User: What is the target?

Reply: It is MutS, a DNA mismatch repair protein from a Planctomycetota bacterium, possibly just one domain of it.

User: Here are the sequences, numbered sequentially along each chain rather than by an antibody scheme.

Target: MLKVDLHDVARDGAAIERALREAFEEAERLRVKCLQIVHGKGTGQLKRRVDRFLKEPQVKAVTRNIDHDSRNWGRLFIYFRWPERNRA

Starting nanobody: EVQLVESGGGLVQPGGSLRLSCAASGSISSSAVMAWYRQAPGKGRELVAGISGSRVTYYADSVKGRFTISRDNAKNTLYLQMNSLRPEDTAVYYCAFTEGGLGASLDDYYWGQGTLVTVSS

Predicted complex (target, then binder):
């Protein structure tokens, strides 16, 4: 399980973006099935930044679905679909 | 020149807990990836848990929910809290770092000497 925890950097937009991009790079390198993103419950500003990041075309291209945890809205789960590296 | 020194291994009963520490001496970039690998007798090294300096963590499926990795950048120290230990966790545990990613080639890592964890009755 790969996880990125953003809740304690909520006031630093550059750190948030860097952490998200690093998490997706690691997810691709390891070809994980799922990434947990912890954004916390605060004012919702961090969640909106995460949601904006998830709408980027290159992110959507590798995202199979997103589970917005109804029991804990301070986190979400990205389930991936990775392209094949070789023709079979 | 960087040196990694693991500590905290030992003999523990099934269901027990241990906390491993890895102190780094010398210069390690705050952006370096640090990880714990383990090697059971007769097997290759496997990635157990990893942490990026950007708050990204990874756990192998075999340890998820039982092990917790953490890093103290001010002290250049990496930790692995191991709970609910099983005989299958018996291995030499290695601290490692790389400027690459968590899934980088083993040749891209700098390695500690290892600390033995034995889980047995």
């Amino acid at each position: 399980m790969l996880k990125v925890d953003l809740h304690d950097v909520a006031r630093d937009g550059a750190a948030i973006e860097r952490a998200l991009r690093e998490a997706f790079e690691e997810a691709e390198r390891l070809r994980v099935k799922c990434l947990q993103i912890v954004h916390g419950k605060g004012t919702g500003q961090l969640k909106r930044r995460v949601d904006r990041f998830l709408k980027e075309p290159q992110v959507k291209a590798v995202t199979r679905n997103i589970d917005h945890d109804s029991r804990n809205w301070g986190r979400l789960f990205i389930y991936f679909r990775w392209p094949e590296r070789n023709r079979a | 020149e960087v040196q990694l020194v693991e500590s905290g291994g030992g003999l523990v009963q099934p269901g027990g807990s241990l906390r491993l520490s890895c102190a780094a001496s010398g210069s390690i970039s705050s952006s370096a990836v640090m990880a714990w690998y383990r090697q059971a007798p007769g097997k290759g090294r496997e990635l157990v848990a990893g942490i990026s300096g950007s708050r990204v963590t990874y756990y192998a499926d075999s340890v998820k929910g039982r092990f917790t990795i953490s890093r103290d950048n001010a002290k250049n120290t990496l930790y692995l809290q191991m709970n609910s230990l099983r005989p299958e966790d018996t291995a030499v545990y290695y601290c490692a770092f790389t400027e690459g990613g968590l899934g980088a080639s083993l040749d891209d890592y700098y390695w500690g000497q290892g600390t033995l964890v034995t889980v047995s009755s």

Where is the site?

Reply: It spans the target's opening strand, Met1 to Asp5, nearby Asp8 and Val9, and a helix bearing acidic Glu22, Glu25 and Glu26 alongside Arg29 and Leu30. The binder's CDR2 pairs with the strand, while CDR3 meets the helix. All structures and binding outcomes here come from prediction, not measurement.

User: Binder Ser52 to Arg: keep or toss?

Reply: Keep; predicted binding improves. In CDR2, serine hydrogen-bonds to target Glu22. Arginine packs against Glu22 and Glu26 and forms salt bridges with Glu25 and Glu26, while binder Val56 gains contact with Glu22. A long, positive side chain appears to suit this acidic patch, despite the target's like-charged Arg29 nearby. This becomes the parent sequence.

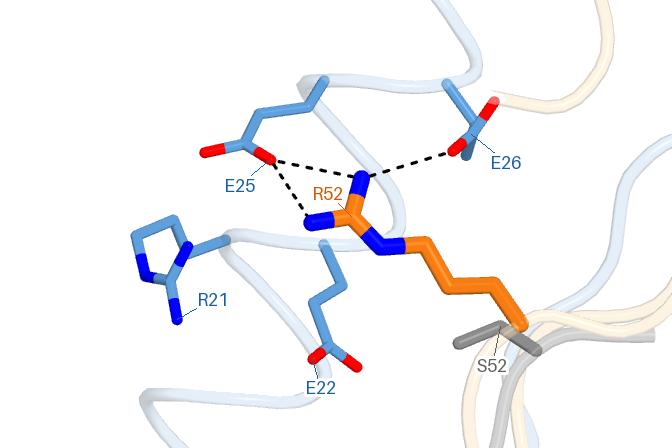
Ser52 to Arg beside target Glu22, Glu25 and Glu26, with the old side chain gray, the new one orange and target residues blue. Only one of the repeated predictions is pictured each time, with dashes for its possible hydrogen bonds; the description keeps to bonds found in a majority of the models.

User: What is your verdict on Arg52 to His, Thr57 to Val and Leu102 to His: help, hindrance or neither?

Reply: A major predicted hindrance. The variant has no reliable placement on the target. In the parent sequence, Thr57 pairs backbones with target Lys3, and CDR3's Leu102 lies against Glu26 and Leu30. Shorter, mostly neutral histidine probably cannot reproduce Arg52's salt bridges, but any of the replacements could contribute.

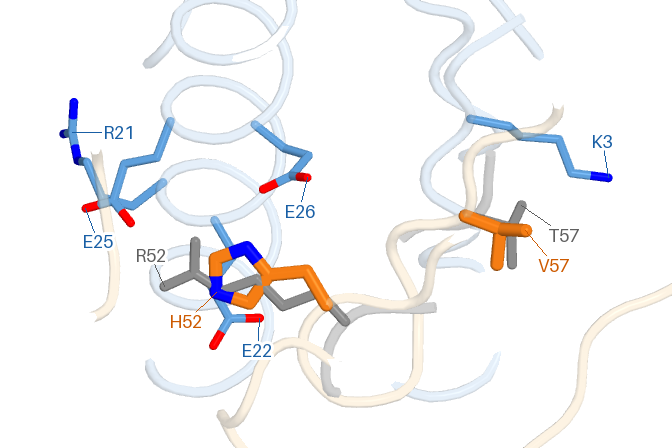
Arg52 to His and Thr57 to Val, with target Lys3, Glu22, Glu25 and Glu26.

User: What happens to binding with Arg55 to Gly and Tyr58 to Asn?

Reply: It is predicted to fall sharply, and the binder's position becomes uncertain. Arg55 normally pairs backbones with target Asp5, forms a salt bridge with Asp8 and touches Val9. Tyr58 covers target Leu2 and Leu30. Glycine has no side chain, and small, polar asparagine seems a poor partner for leucines.

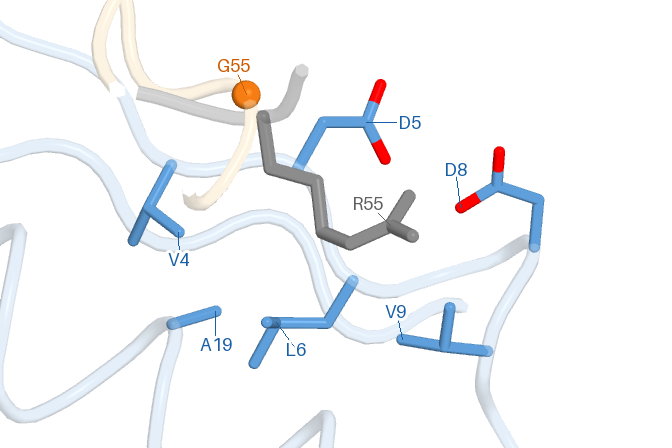
Arg55 to Gly, overlaid on the parent sequence's pose, near target Asp5, Asp8 and Val9.

User: Arg52 to Thr, Arg55 to Gly and Leu102 to Phe: keep or toss?

Reply: Toss; modelled binding worsens. Thr52 hydrogen-bonds to target Glu22 but makes no salt bridges, and Gly55 only grazes Lys3. Phe102 retains leucine's contacts and adds target Leu2, while binder Ser54 picks up Ala19 and Glu22. These gains apparently cannot offset losing both arginines. Still, this variant docks with Gly55, casting suspicion on Asn58 in the previous one.

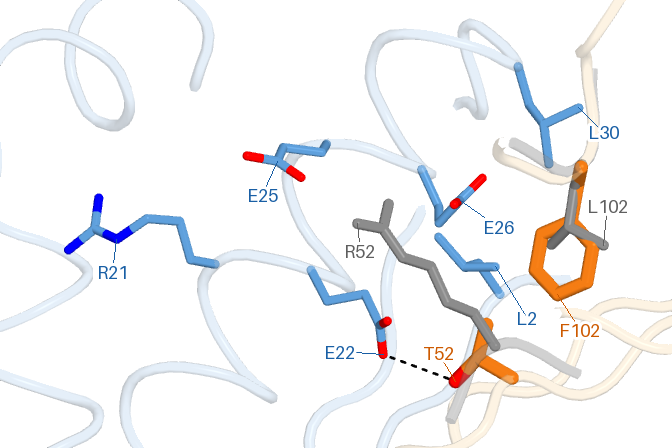
Leu102 to Phe and Arg52 to Thr, with target Leu2, Glu22, Glu26 and Leu30.

User: Do Arg55 to Glu and Tyr58 to Lys help, hinder or neither?

Reply: They hinder greatly in the prediction, leaving no dependable binding arrangement. Glutamate would put negative charge near target Asp5 and Asp8, and lysine would replace the ring covering Leu2 and Leu30. Either could be responsible.

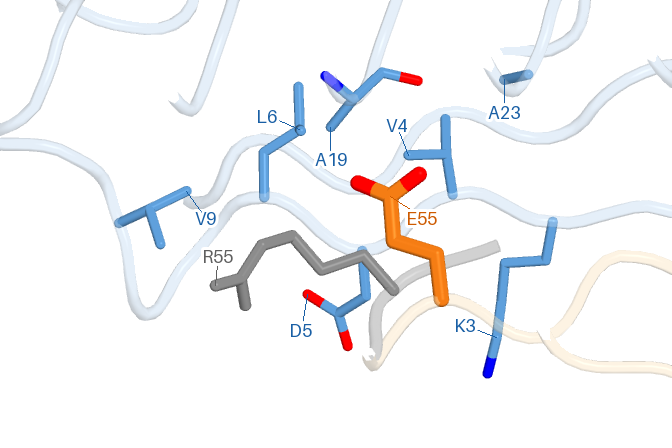
Arg55 to Glu, overlaid on the parent sequence's pose, near target Asp5, Val9 and Ala19.

User: What happens in the Tyr59 to Asp variant?

Reply: Predicted binding drops steeply, and no convincing complex emerges. Tyr59 hydrogen-bonds to target Met1 through its backbone, which aspartate could also do, so the contacts don't explain this. Perhaps the ring supports the binder's own strand, or added negative charge is unwelcome near this acidic site.

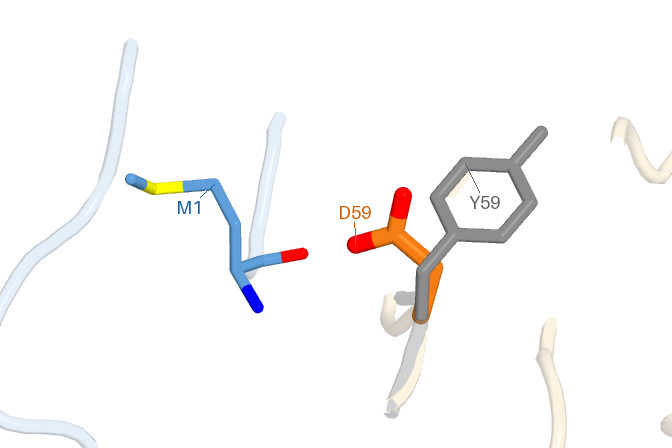
Tyr59 to Asp, overlaid on the parent sequence's pose, beside target Met1.

User: Tyr58 to Arg: keep or toss?

Reply: Either; predicted binding is about the same, so the parent sequence stays. Arginine still touches target Leu30 but loses Leu2. The binder's Tyr59 also loses its bond to Met1, and Leu102 its contact with Leu30. Arginine's long stem may partly substitute for the ring, though it is unclear why these losses cost so little.

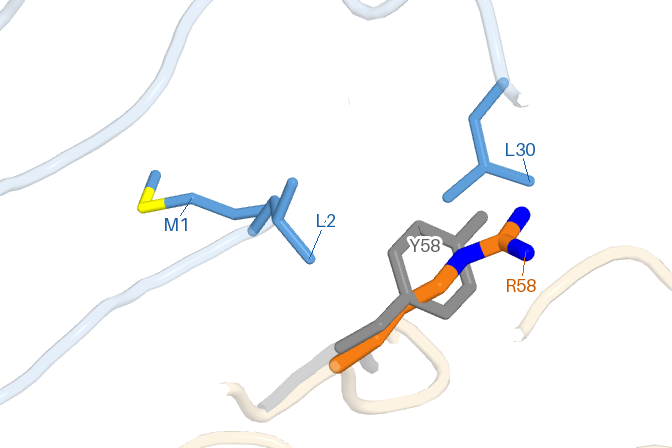
Tyr58 to Arg, with target Met1, Leu2 and Leu30.

User: Your verdict on Val56 to Ile, Leu102 to Ile and Ala104 to Gln?

Reply: A predicted help, and all are carried forward. Ile56 stays against target Val4, Glu22 and Ala23, though it gives up Leu2. Ile102 keeps leucine's contacts. Where alanine made no lasting contact, CDR3's Gln104 hydrogen-bonds to target Arg29, and binder Arg52 adds a salt bridge with Glu22. A snugger fit or the new polar contacts could explain the gain, but no replacement is tested alone.

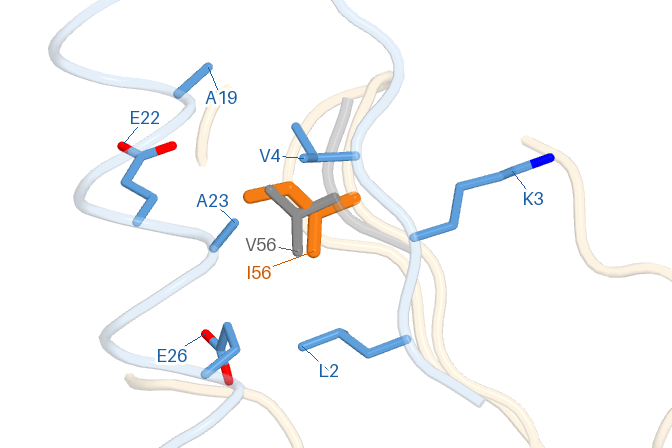
Val56 to Ile among target Leu2, Val4, Glu22 and Ala23.

User: What happens with Arg55 to Tyr and Ile102 to Arg?

Reply: Binding is expected to rise, and both join the parent sequence. Tyr55 gives up the salt bridge with target Asp8 but keeps the Asp5 backbone bond, packs against Val9 and Ala19, and hydrogen-bonds to Glu22. Its ring and hydroxyl seem suited to this mixed surface.

Position 102 leaves target Glu26 and Leu30, and its backbone now bonds to Arg29. So do the binder's Gly103 backbone and Tyr109, while Gln104 switches to target Arg85. Arg52 is also no longer close to Arg29's charge. The benefit could come from either loop.

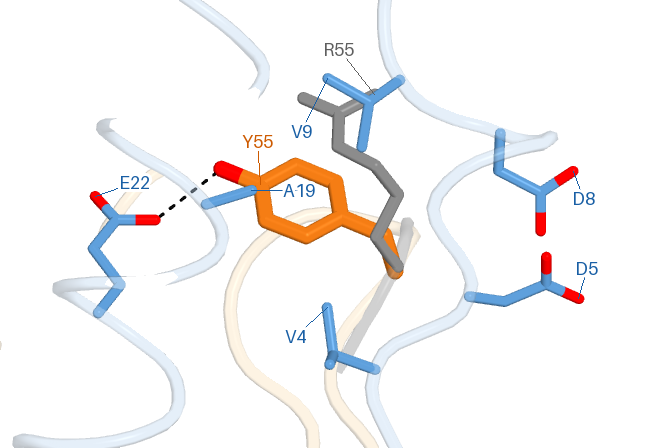
Arg55 to Tyr, with target Asp5, Asp8, Val9, Ala19 and Glu22.

User: Tyr58 to Val: keep or toss?

Reply: Toss; computed binding worsens. Tyrosine now spans target Leu2, Leu30 and Val32, whereas valine touches only Met1 and Leu2. Reach seems to matter here, since the tolerated arginine still gets to Leu30.

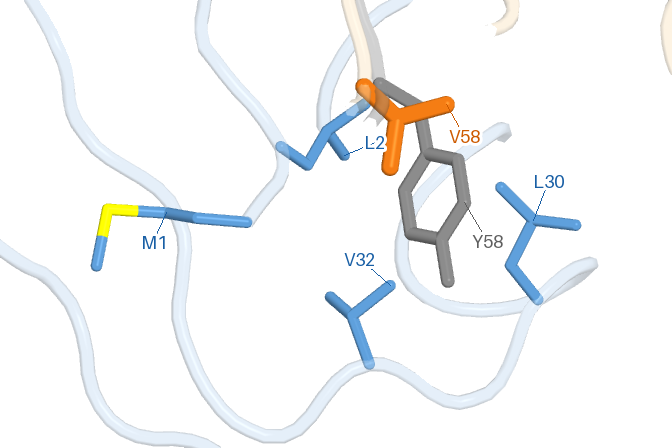
Tyr58 to Val, with target Met1, Leu2, Leu30 and Val32.

User: Are Tyr58 to Leu and Arg102 to Ser a help, a hindrance or neither?

Reply: A large hindrance, as modelled. Like valine, Leu58 touches target Met1 and Leu2 but misses Leu30 and Val32. Ser102 loses the backbone bond to target Arg29 and merely brushes it. Weakening both contacts together may explain the size of the drop.

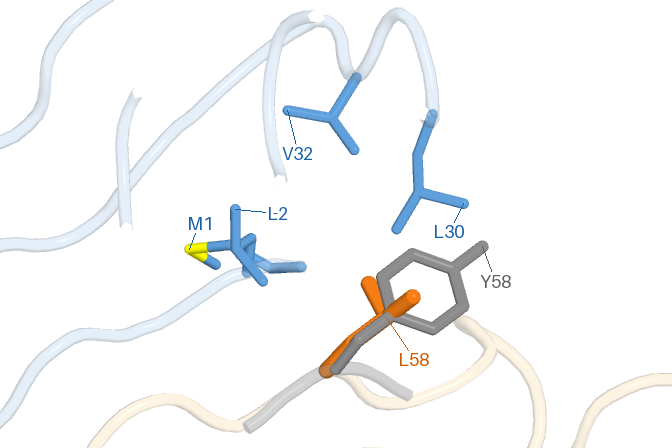
Tyr58 to Leu, with target Met1, Leu2, Leu30 and Val32.

User: What happens with Arg52 to Asn and Gly101 to Trp?

Reply: Predicted binding plunges, with no trustworthy docking. Neutral asparagine cannot form Arg52's salt bridges to target Glu22, Glu25 and Glu26. CDR3's Gly101 skims Glu25, Glu26 and Arg29, where bulky tryptophan may not fit. The two effects cannot be separated.

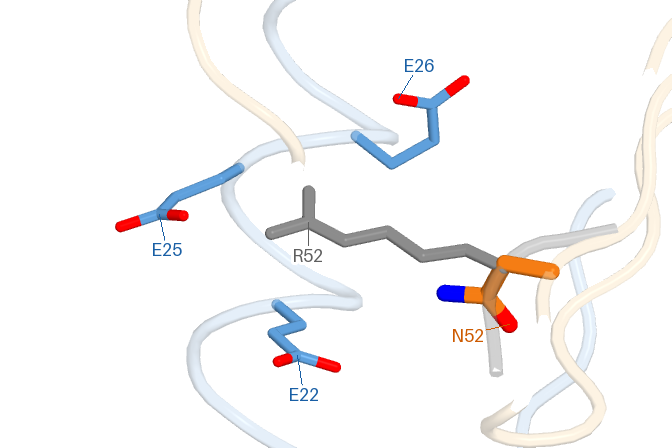
Arg52 to Asn, facing target Glu22, Glu25 and Glu26.

User: Arg52 to Ser, Tyr55 to Arg and Gln104 to Gly: keep or toss?

Reply: Toss; predicted binding is far worse, and the placement is unreliable. The replacements remove Arg52's salt bridges, Tyr55's ring and the Gln104 side chain that reaches target Arg85. Ser52 and Arg55 do dock in the starting nanobody, so their effect probably depends on the surrounding residues.

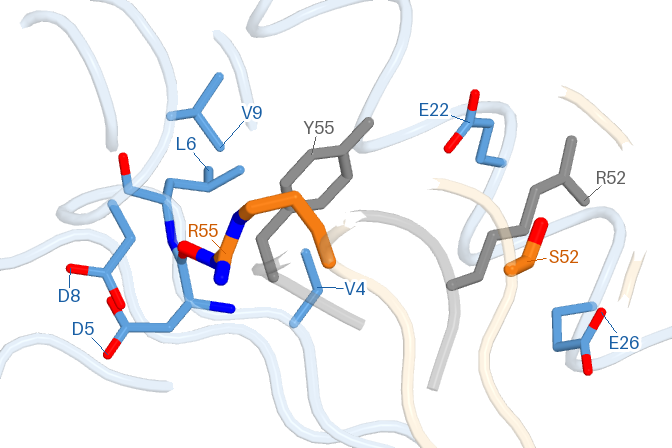
Tyr55 to Arg and Arg52 to Ser, with target Asp5, Asp8, Val9, Glu22 and Glu26.

User: Your verdict on binder Ser31 to Arg, Arg52 to Tyr and Ser54 to Lys?

Reply: A severe predicted hindrance, without a well-defined complex. Ser31 in CDR1 and Ser54 in CDR2 only lightly touch target Glu22 and Asp8, respectively. Positive charges there look sensible, yet they fail to make up for replacing Arg52. Charge may need precise placement, or the larger side chains may crowd the interface.

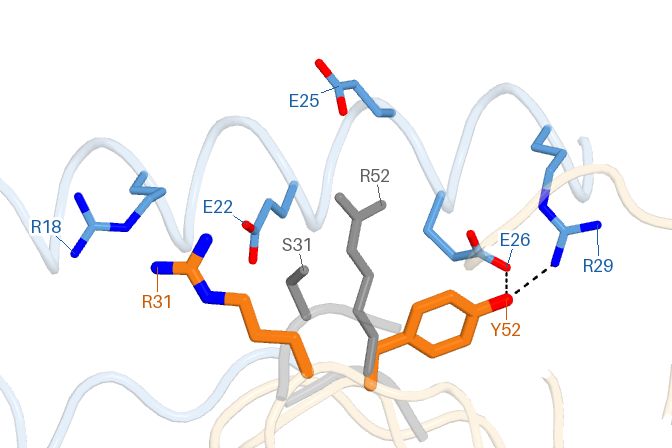
Arg52 to Tyr and Ser31 to Arg, with target Arg18, Glu22, Glu25, Glu26 and Arg29.

User: What happens with Tyr58 to Phe and Gly101 to Asn?

Reply: Binding is predicted to go down. Phe58 retains target Leu2, Leu30 and Val32 and adds Met1. Asn101 grazes only Glu25, where glycine also skims Glu26 and Arg29. The contacts offer little explanation; either glycine's flexibility or tyrosine's hydroxyl might matter.

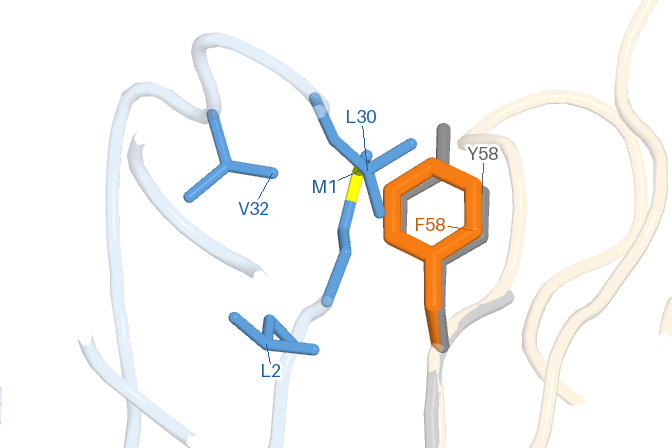
Tyr58 to Phe, with target Met1, Leu2, Leu30 and Val32.

User: Tyr55 to Arg, Ile56 to Lys and Tyr59 to Phe: keep or toss?

Reply: Toss; modelled binding is much worse, with no settled orientation. Lysine would bring a charge to where Ile56 nestles against nonpolar target Val4 and Ala23, a plausible cause. However, the variant also loses Tyr55's ring against Val9 and Ala19, and the hydroxyl of Tyr59, whose backbone meets Met1.

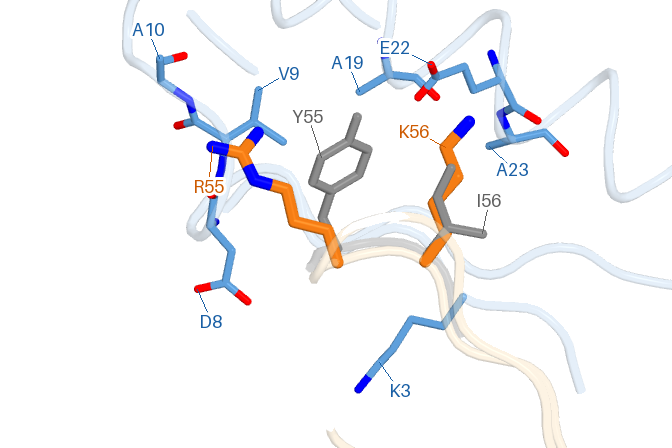
Ile56 to Lys and Tyr55 to Arg, overlaid on the parent sequence's pose, near target Val9, Ala19, Glu22 and Ala23.

User: Do Ile56 to Met, Thr57 to Asn and Tyr59 to Phe help, hinder or neither?

Reply: They hinder strongly in the prediction. Met56 loses target Val4 and gains Leu2 and Glu26, while Asn57 and Phe59 retain their backbone bonds to Lys3 and Met1. Binder Arg52 stops packing against Glu26, and Arg102 loses its bond to Arg29. Isoleucine and threonine branch near the backbone and favor strands, so replacing them may loosen CDR2.

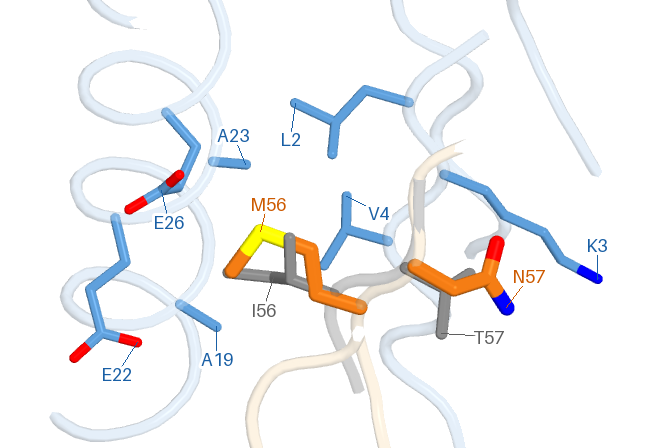
Ile56 to Met and Thr57 to Asn, with target Leu2, Lys3, Val4, Ala23 and Glu26.

User: Which design is best overall?

Reply: The one carrying Arg52, Tyr55, Ile56, Arg102 and Gln104. It is predicted to bind far better than the starting nanobody, and its interface is modelled with confidence.

Its sequence is: EVQLVESGGGLVQPGGSLRLSCAASGSISSSAVMAWYRQAPGKGRELVAGIRGSYITYYADSVKGRFTISRDNAKNTLYLQMNSLRPEDTAVYYCAFTEGGRGQSLDDYYWGQGTLVTVSS

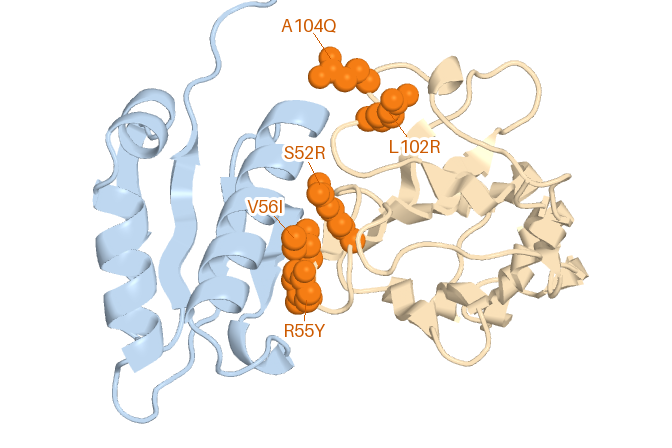
The final complex, with the target pale blue, the binder pale orange and side chains that differ from the start as orange spheres.

User: What does this target want from a binder?

Reply: The predictions favor a CDR2 strand whose positions 55, 57 and 59 pair with the backbone of target Asp5, Lys3 and Met1. The clearest side-chain gain is long, positive Arg52 among target Glu22, Glu25 and Glu26. Position 58 does well with tyrosine, which reaches across target Leu2, Leu30 and Val32, while arginine is tolerated there.

With support only from combined replacements, they also favor Tyr55 against target Val9 and Ala19, branched, nonpolar Ile56 against Val4 and Ala23, and a CDR3 with Arg102 and Gln104 that hydrogen-bonds to target Arg29 and Arg85.

They argue against valine at binder position 58 and aspartate at 59. Less certainly, they discourage giving up Arg52, placing negative charge at 55 or lysine at 56, enlarging Gly101, and swapping out the branched residues at 56 and 57.